The target was a peptidase S74 domain-containing protein from Enterococcus rivorum, possibly just one domain of it: MNIEYGIFDAKGFTKHPTIGFDKEYIALEDLLNVDHLSITLDDILRDIKLVEDKHSLIQKIGSERSLAEITENQVTIYDLFEDMVDEEDVYPLVILSLEQFKTIVLNWKQKREELIKLIDND

The starting binder was a 125-residue nanobody: QVQLVESGGGSVQAGGSLRLSCAASGQTSNILNYGWFRQAPGKEREGVAALTYSGRTTYYADSVKGRFTVSLDNAKNTVYLQMNSLKPEDTALYYCAAGRGLPYRLPIEEAYKYWGQGTQVTVSA

Predicted complex (target, then binder):
Amino acid sequence: MNIEYGIFDAKGFTKHPTIGFDKEYIALEDLLNVDHLSITLDDILRDIKLVEDKHSLIQKIGSERSLAEITENQVTIYDLFEDMVDEEDVYPLVILSLEQFKTIVLNWKQKREELIKLIDND
Amino acid sequence: QVQLVESGGGSVQAGGSLRLSCAASGQTSNILNYGWFRQAPGKEREGVAALTYSGRTTYYADSVKGRFTVSLDNAKNTVYLQMNSLKPEDTALYYCAAGRGLPYRLPIEEAYKYWGQGTQVTVSA
Repeated sequence: MNIEYGIFDAKGFTKHPTIGFDKEYIALEDLLNVDHLSITLDDILRDIKLVEDKHSLIQKIGSERSLAEITENQVTIYDLFEDMVDEEDVYPLVILSLEQFKTIVLNWKQKREELIKLIDND
Repeated sequence: QVQLVESGGGSVQAGGSLRLSCAASGQTSNILNYGWFRQAPGKEREGVAALTYSGRTTYYADSVKGRFTVSLDNAKNTVYLQMNSLKPEDTALYYCAAGRGLPYRLPIEEAYKYWGQGTQVTVSA
């Protein structure tokens, strides 16, 4: 898994931090670019903690198209639009350990805060 | 396999309003996102507004926020751009675009596979 951090800079639009992944992880990329979503990275971390602390067996959180199912054994991220698109356009299933998913989200949260500071100082 | 046809362009005075329409036909199940772009003479084409097919996520260029509104009628497969408080700098050829790009990329052309031929908007001082 290769992770690329960046700044989305489209002429005439407000800049924002981005996270990119290899093609097989596009559902994870869709989930974690939160600047355009109703969820935040803190919402995801809260759900992880509920599962880690055994207050919940499963938590579900997602974008419009990608849904994460968070359990102590694994996190699965899948395409809610599987039945709406051609098979070649379906997002591949993403399977991570809970620890891997938590590490990705924490590292992205820290990096996102750093990139916001760079955007504000530009 | 998707065709986009823009309409509603024309000439108006500064401060006026226009409503652009873009009718999508063909295999419209292939569309998850719509965008509006514009190209003024001697300039590069730039993003104006975009939305997801659910209408829950919208984008506006800073220069049009508060003046332009993008909306979608899924029953008619038609996207609209309501342009209020028009300025001479809004003069451009306006293009409709449709595609499947990730939502965070909707301000850029790479998010879109299908493009209309454009409709002219001219705003006089």

The site ran from the target's F8 and F13, past H16, E29 and H36, to E64, F81 and D89. The nanobody met it with all three CDRs and a little framework. Residues are numbered sequentially along each chain, not by an antibody scheme. All structures and shifts in binding were computed, and none was measured.

The first design made the change Y104R in CDR3, where the tyrosine lay against the target's H16, T18, E29, N33 and H36 and hydrogen-bonded to E29. The prediction was that this would render the binder far less potent than the starting parent sequence. The variant could not be placed reliably, but I suspect a flexible, charged chain was a poor substitute for a broad ring with so many neighbors.

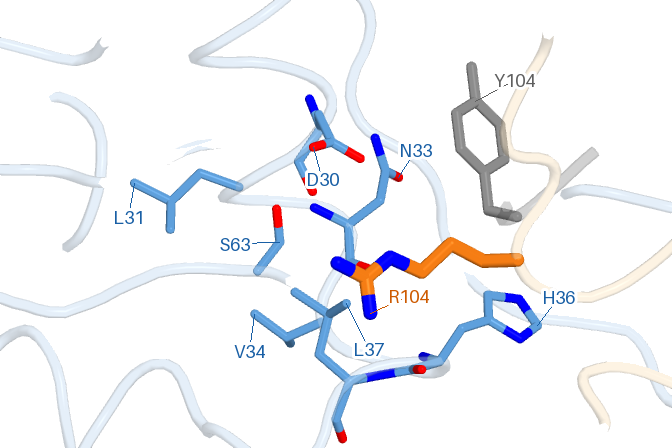
Y104R laid onto the earlier design's pose, with the old side chain gray, the new one orange and target residues including D30, N33 and H36 blue. These views use one predicted model apiece and draw its polar contacts as dashes; the discussion ignores those that don't recur across predictions.

Y59V replaced a CDR2 tyrosine that leaned on the target's H36 and hydrogen-bonded to it. With this change, the binder was expected to grip about as tightly as the parent sequence, which was retained. Valine only grazed the target's F13 and H36, and the binder's Y53 came away from target F81. Apparently the tyrosine's hydrogen bond was dispensable.

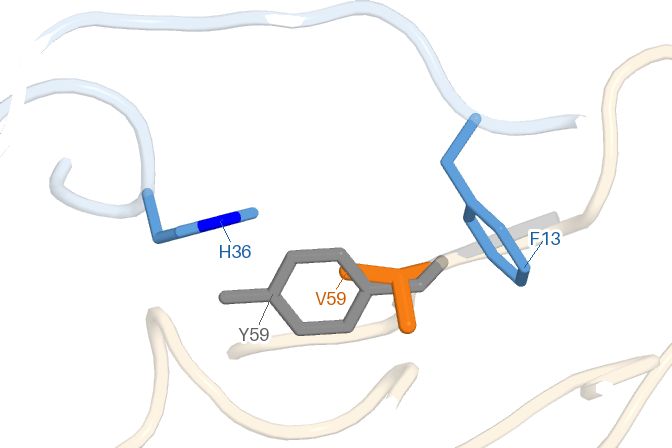
Y59V beside the target's F13 and H36.

S54G removed a CDR2 side chain at a position hydrogen-bonded to the target's E64. The model expected binding to fall steeply, and serine stayed. No dependable pose emerged, though losing the hydroxyl and loosening the backbone could both have contributed.

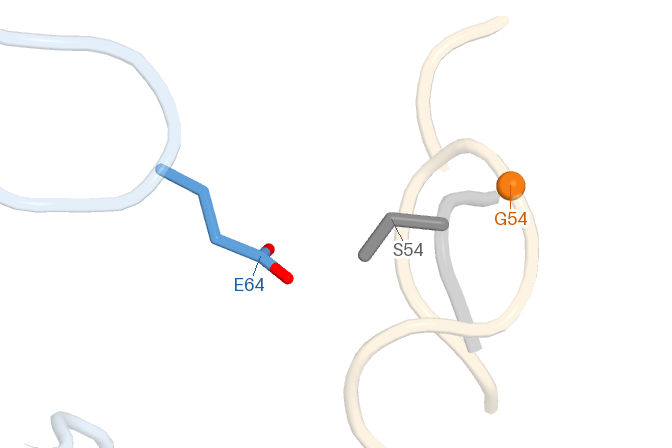
S54G with the target's E64.

In CDR3, I108T changed a residue resting on the target's F8. Taken on its own, it appeared to favor predicted binding, and it entered the parent sequence. Threonine still rested on F8, while the binder's T52 stopped packing against target E64. Those contacts did not explain the gain, but isoleucine may have been bulkier than the spot needed.

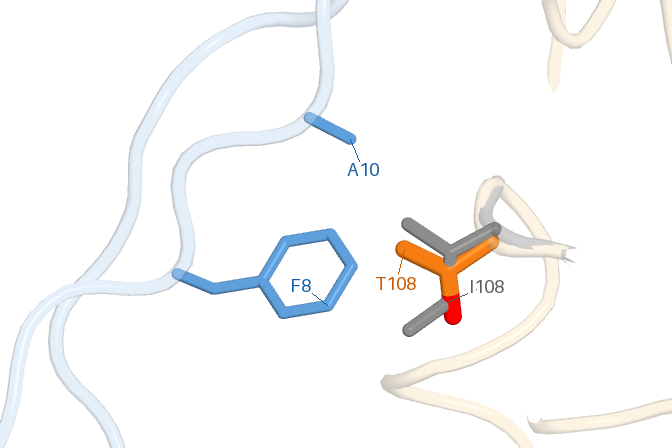
I108T near the target's F8 and A10.

S54A returned to the serine that bonded to the target's E64. On the prediction, I'd call it a loss against the parent sequence, and it was dropped. Alanine packed against E64, as did the binder's T52 again, but a methyl group cannot donate a hydrogen bond. Together with the glycine result, this suggested that the hydroxyl itself mattered.

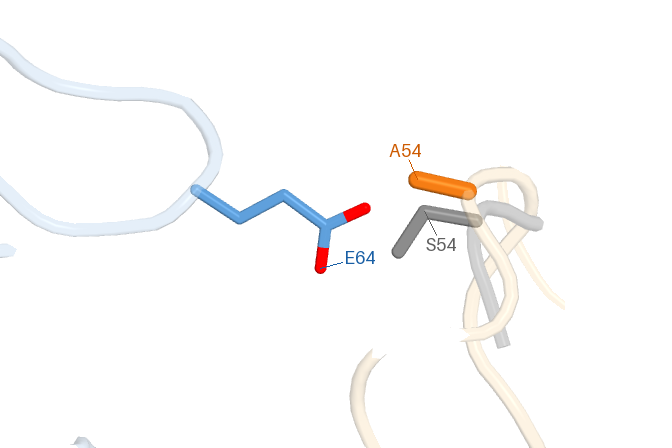
S54A with the target's E64.

Y34R changed a CDR1 tyrosine that had no persistent contact with the target. The model flagged it as probably tighter than the parent sequence, and it was carried forward with T108. Arginine made no lasting contact either, so the cause was unclear. An effect on loop shape, or a distant attraction to this acidic target, was conceivable.

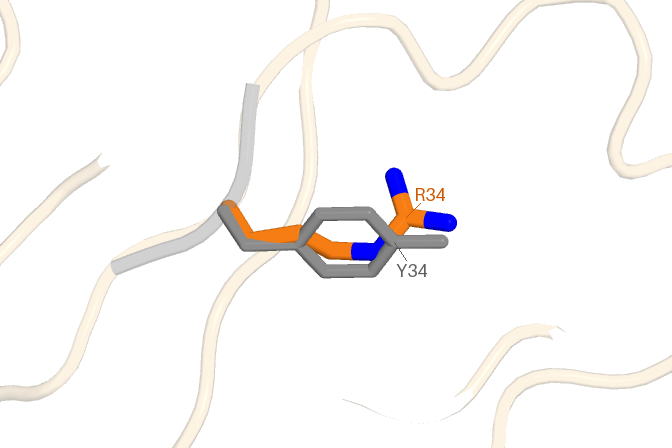
Y34R, with no target residue near enough to draw.

T108A trimmed the threonine lying against the target's F8. By the calculation, this rendered the binder more potent, and alanine took over in the parent sequence. It kept the F8 contact, and the binder's R105 now reached that ring too. The trend from isoleucine through threonine to alanine suggested that a smaller residue let CDR3 settle better around F8.

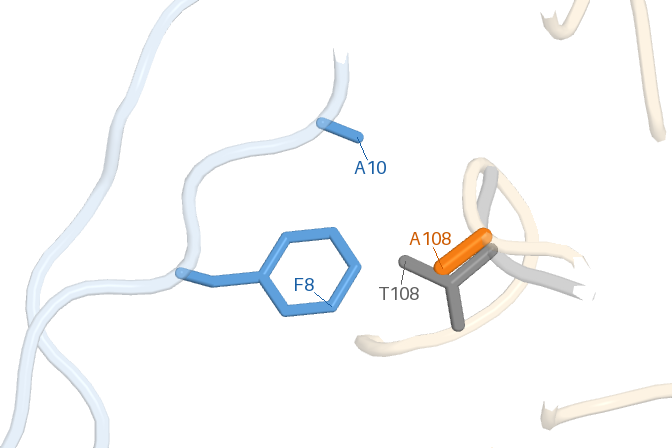
T108A near the target's F8 and A10.

L102F put a ring in place of the CDR3 leucine nestled against the target's I26, E29 and D30. Once it was made, the binder was predicted to grip far more loosely than the parent sequence, so leucine remained. Without a trustworthy pose, I could only infer that phenylalanine was too large or rigid to sit against that helix.

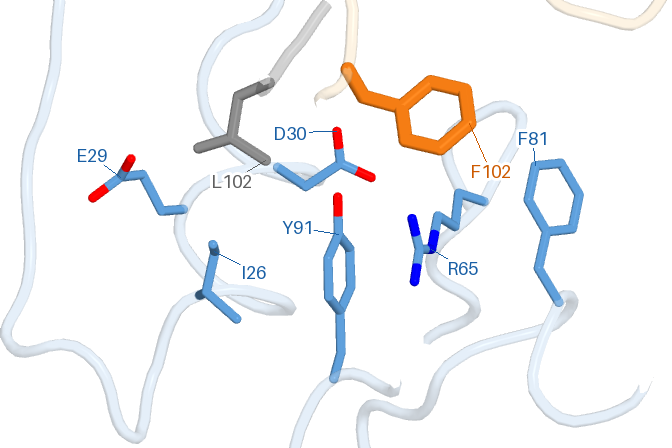
L102F among the target's I26, E29, D30, R65, F81 and Y91.

Y59R revisited the CDR2 tyrosine, which by then simply packed against the target's H36. The model expected a sharp fall in binding, and the change was discarded. Arginine both touched H36 and hydrogen-bonded to it, so the contacts offered no explanation. Since valine had been tolerated in an earlier parent sequence, the trouble was perhaps the added charge or length more than the missing ring.

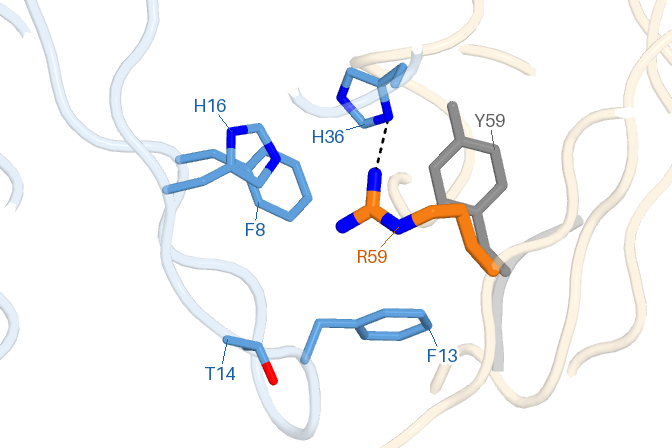
Y59R with the target's F8, F13, T14, H16 and H36.

In CDR1, L32M exchanged a leucine then sitting on the target's F81 and V85. By itself, it appeared to disfavor computed binding and was not kept. Methionine touched the same residues, so any reason was subtler. The branched leucine may have fitted this hydrophobic patch better, with less flexibility to give up on binding.

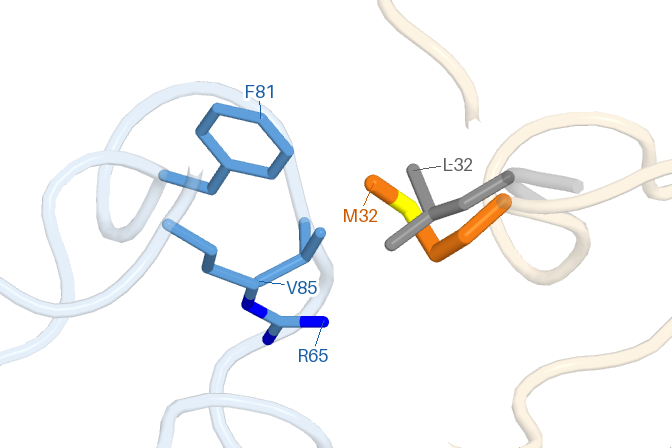
L32M beside the target's R65, F81 and V85.

Nearby, N30H replaced an asparagine that just brushed the target's D86 and D89. I'd call this one neutral for predicted binding, and the parent sequence stood. Histidine gained a hydrogen bond to D86, but such a bond at the rim may have done little more than replace one to water.

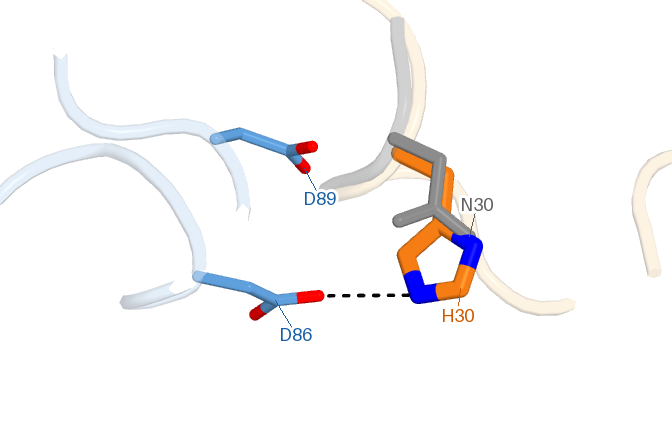
N30H with the target's D86 and D89.

L32F tried an aromatic residue in place of the leucine on the target's F81 and V85. It was flagged in the prediction as probably much looser than the parent sequence, and was set aside. Phenylalanine lay against target R65 and F81 but lost V85, while the binder's Y53 picked up F81. As with methionine, hydrophobicity seemed insufficient without leucine's shape.

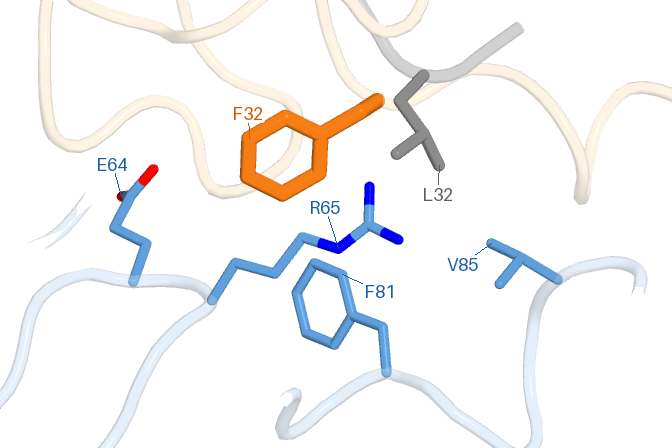
L32F among the target's E64, R65, F81 and V85.

A108Y placed a large ring where alanine met the target's F8. The modelled binder came out far less potent than the parent sequence, which kept alanine. Tyrosine touched target F8 and A10 and hydrogen-bonded to the backbone of D9 and A10, and the binder's D62 gained packing against target G12 and F13. However, the binder's R105 lost F8. Despite the added contacts, bulk here probably disturbed the seating of CDR3, consistent with the earlier size trend.

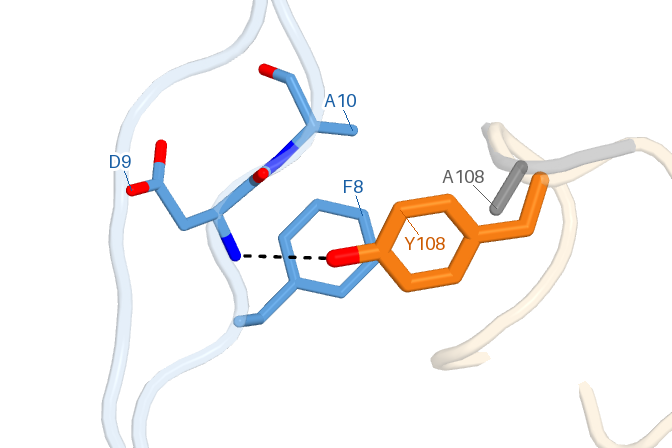
A108Y near the target's F8, D9 and A10.

P107G removed the neighboring proline, which bore on the target's F8 and F13. With glycine in place, the binder was expected to grip more loosely than the parent sequence, so proline stayed. Glycine only skimmed F8, A10 and F13, although the binder's Y104 gained a backbone hydrogen bond with target H16. The change likely cost both nonpolar packing and loop stiffness.

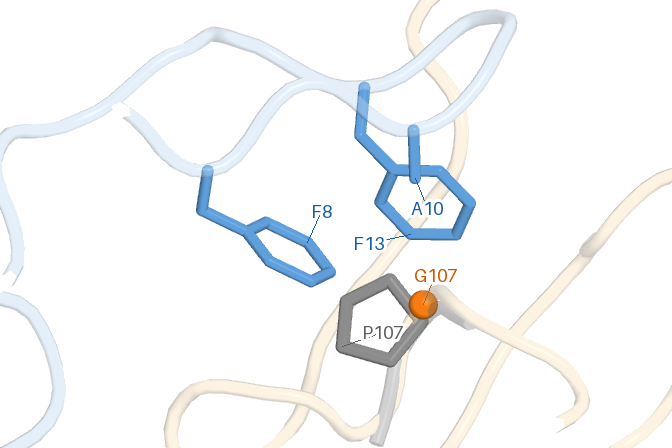
P107G with the target's F8, A10 and F13.

P107Y instead enlarged the residue lying against the target's F8 and F13. Here the model expected binding to fall a long way, and the parent sequence was unchanged. Tyrosine kept both contacts and hydrogen-bonded to target H16, while the binder's Y53, Y59 and D62 gained interactions with target E64, H36 and F13, respectively. But the binder's L102 lost its packing on target E29, and Y104 its packing on H16 and T18. The larger ring seemed to lever the rest of CDR3 out of position.

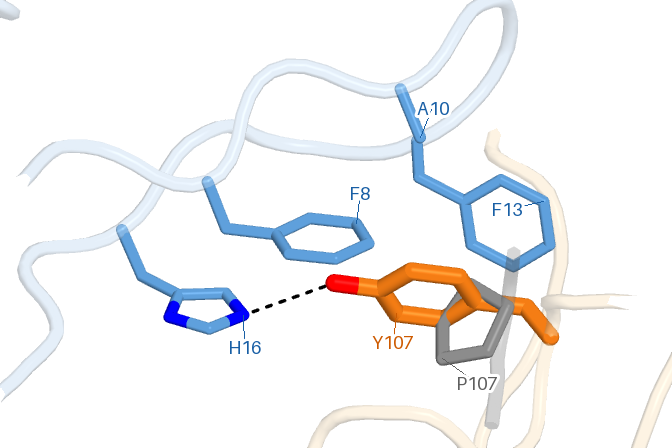
P107Y among the target's F8, A10, F13 and H16.

R100L replaced a CDR3 arginine that packed against the target's D89 and formed a salt bridge with it. Taken alone, it appeared to favor binding in the model, and it was adopted. Leucine still touched D89. Elsewhere, the binder's L32 gained contact with target R65, its T57 bonded to the backbone of target H36, and its Y59 reached target F13. The salt bridge may have been worth little after the cost of shedding water, and the shorter side chain perhaps allowed a better overall fit.

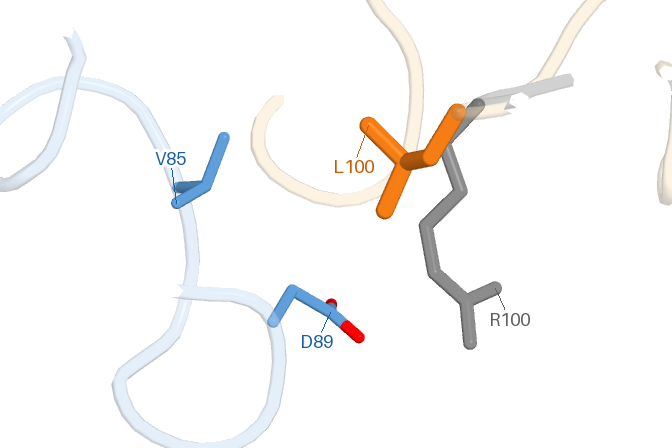
R100L beside the target's V85 and D89.

The best design thus carried Y34R/R100L/I108A and was predicted to bind far better than the start, with a confidently modelled interface: QVQLVESGGGSVQAGGSLRLSCAASGQTSNILNRGWFRQAPGKEREGVAALTYSGRTTYYADSVKGRFTVSLDNAKNTVYLQMNSLKPEDTALYYCAAGLGLPYRLPAEEAYKYWGQGTQVTVSA

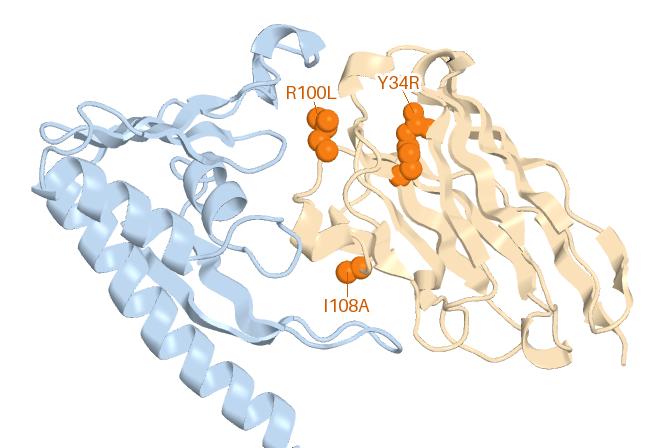
The whole final complex, with the target pale blue, the binder pale orange and the side chains that differ from the start as orange spheres.

For this target, the predictions favored a binder with a closely fitted CDR3: leucine at 102 against the target's I26, E29 and D30, tyrosine at 104 bonding to E29, proline at 107 on F8 and F13, and a small alanine at 108. Outside that loop, they favored a serine hydroxyl at 54 for target E64 and leucine at 32 for F81 and V85. Leucine was preferred to arginine at 100, even beside an aspartate, and arginine to tyrosine at 34, for no visible reason. Position 30 tolerated histidine, and 59 tolerated valine. The predictions argued against arginine at 59 or 104, stripping down 54 or 107, methionine at 32, and aromatic rings at 32, 102, 107 or 108, even where a ring brought new contacts.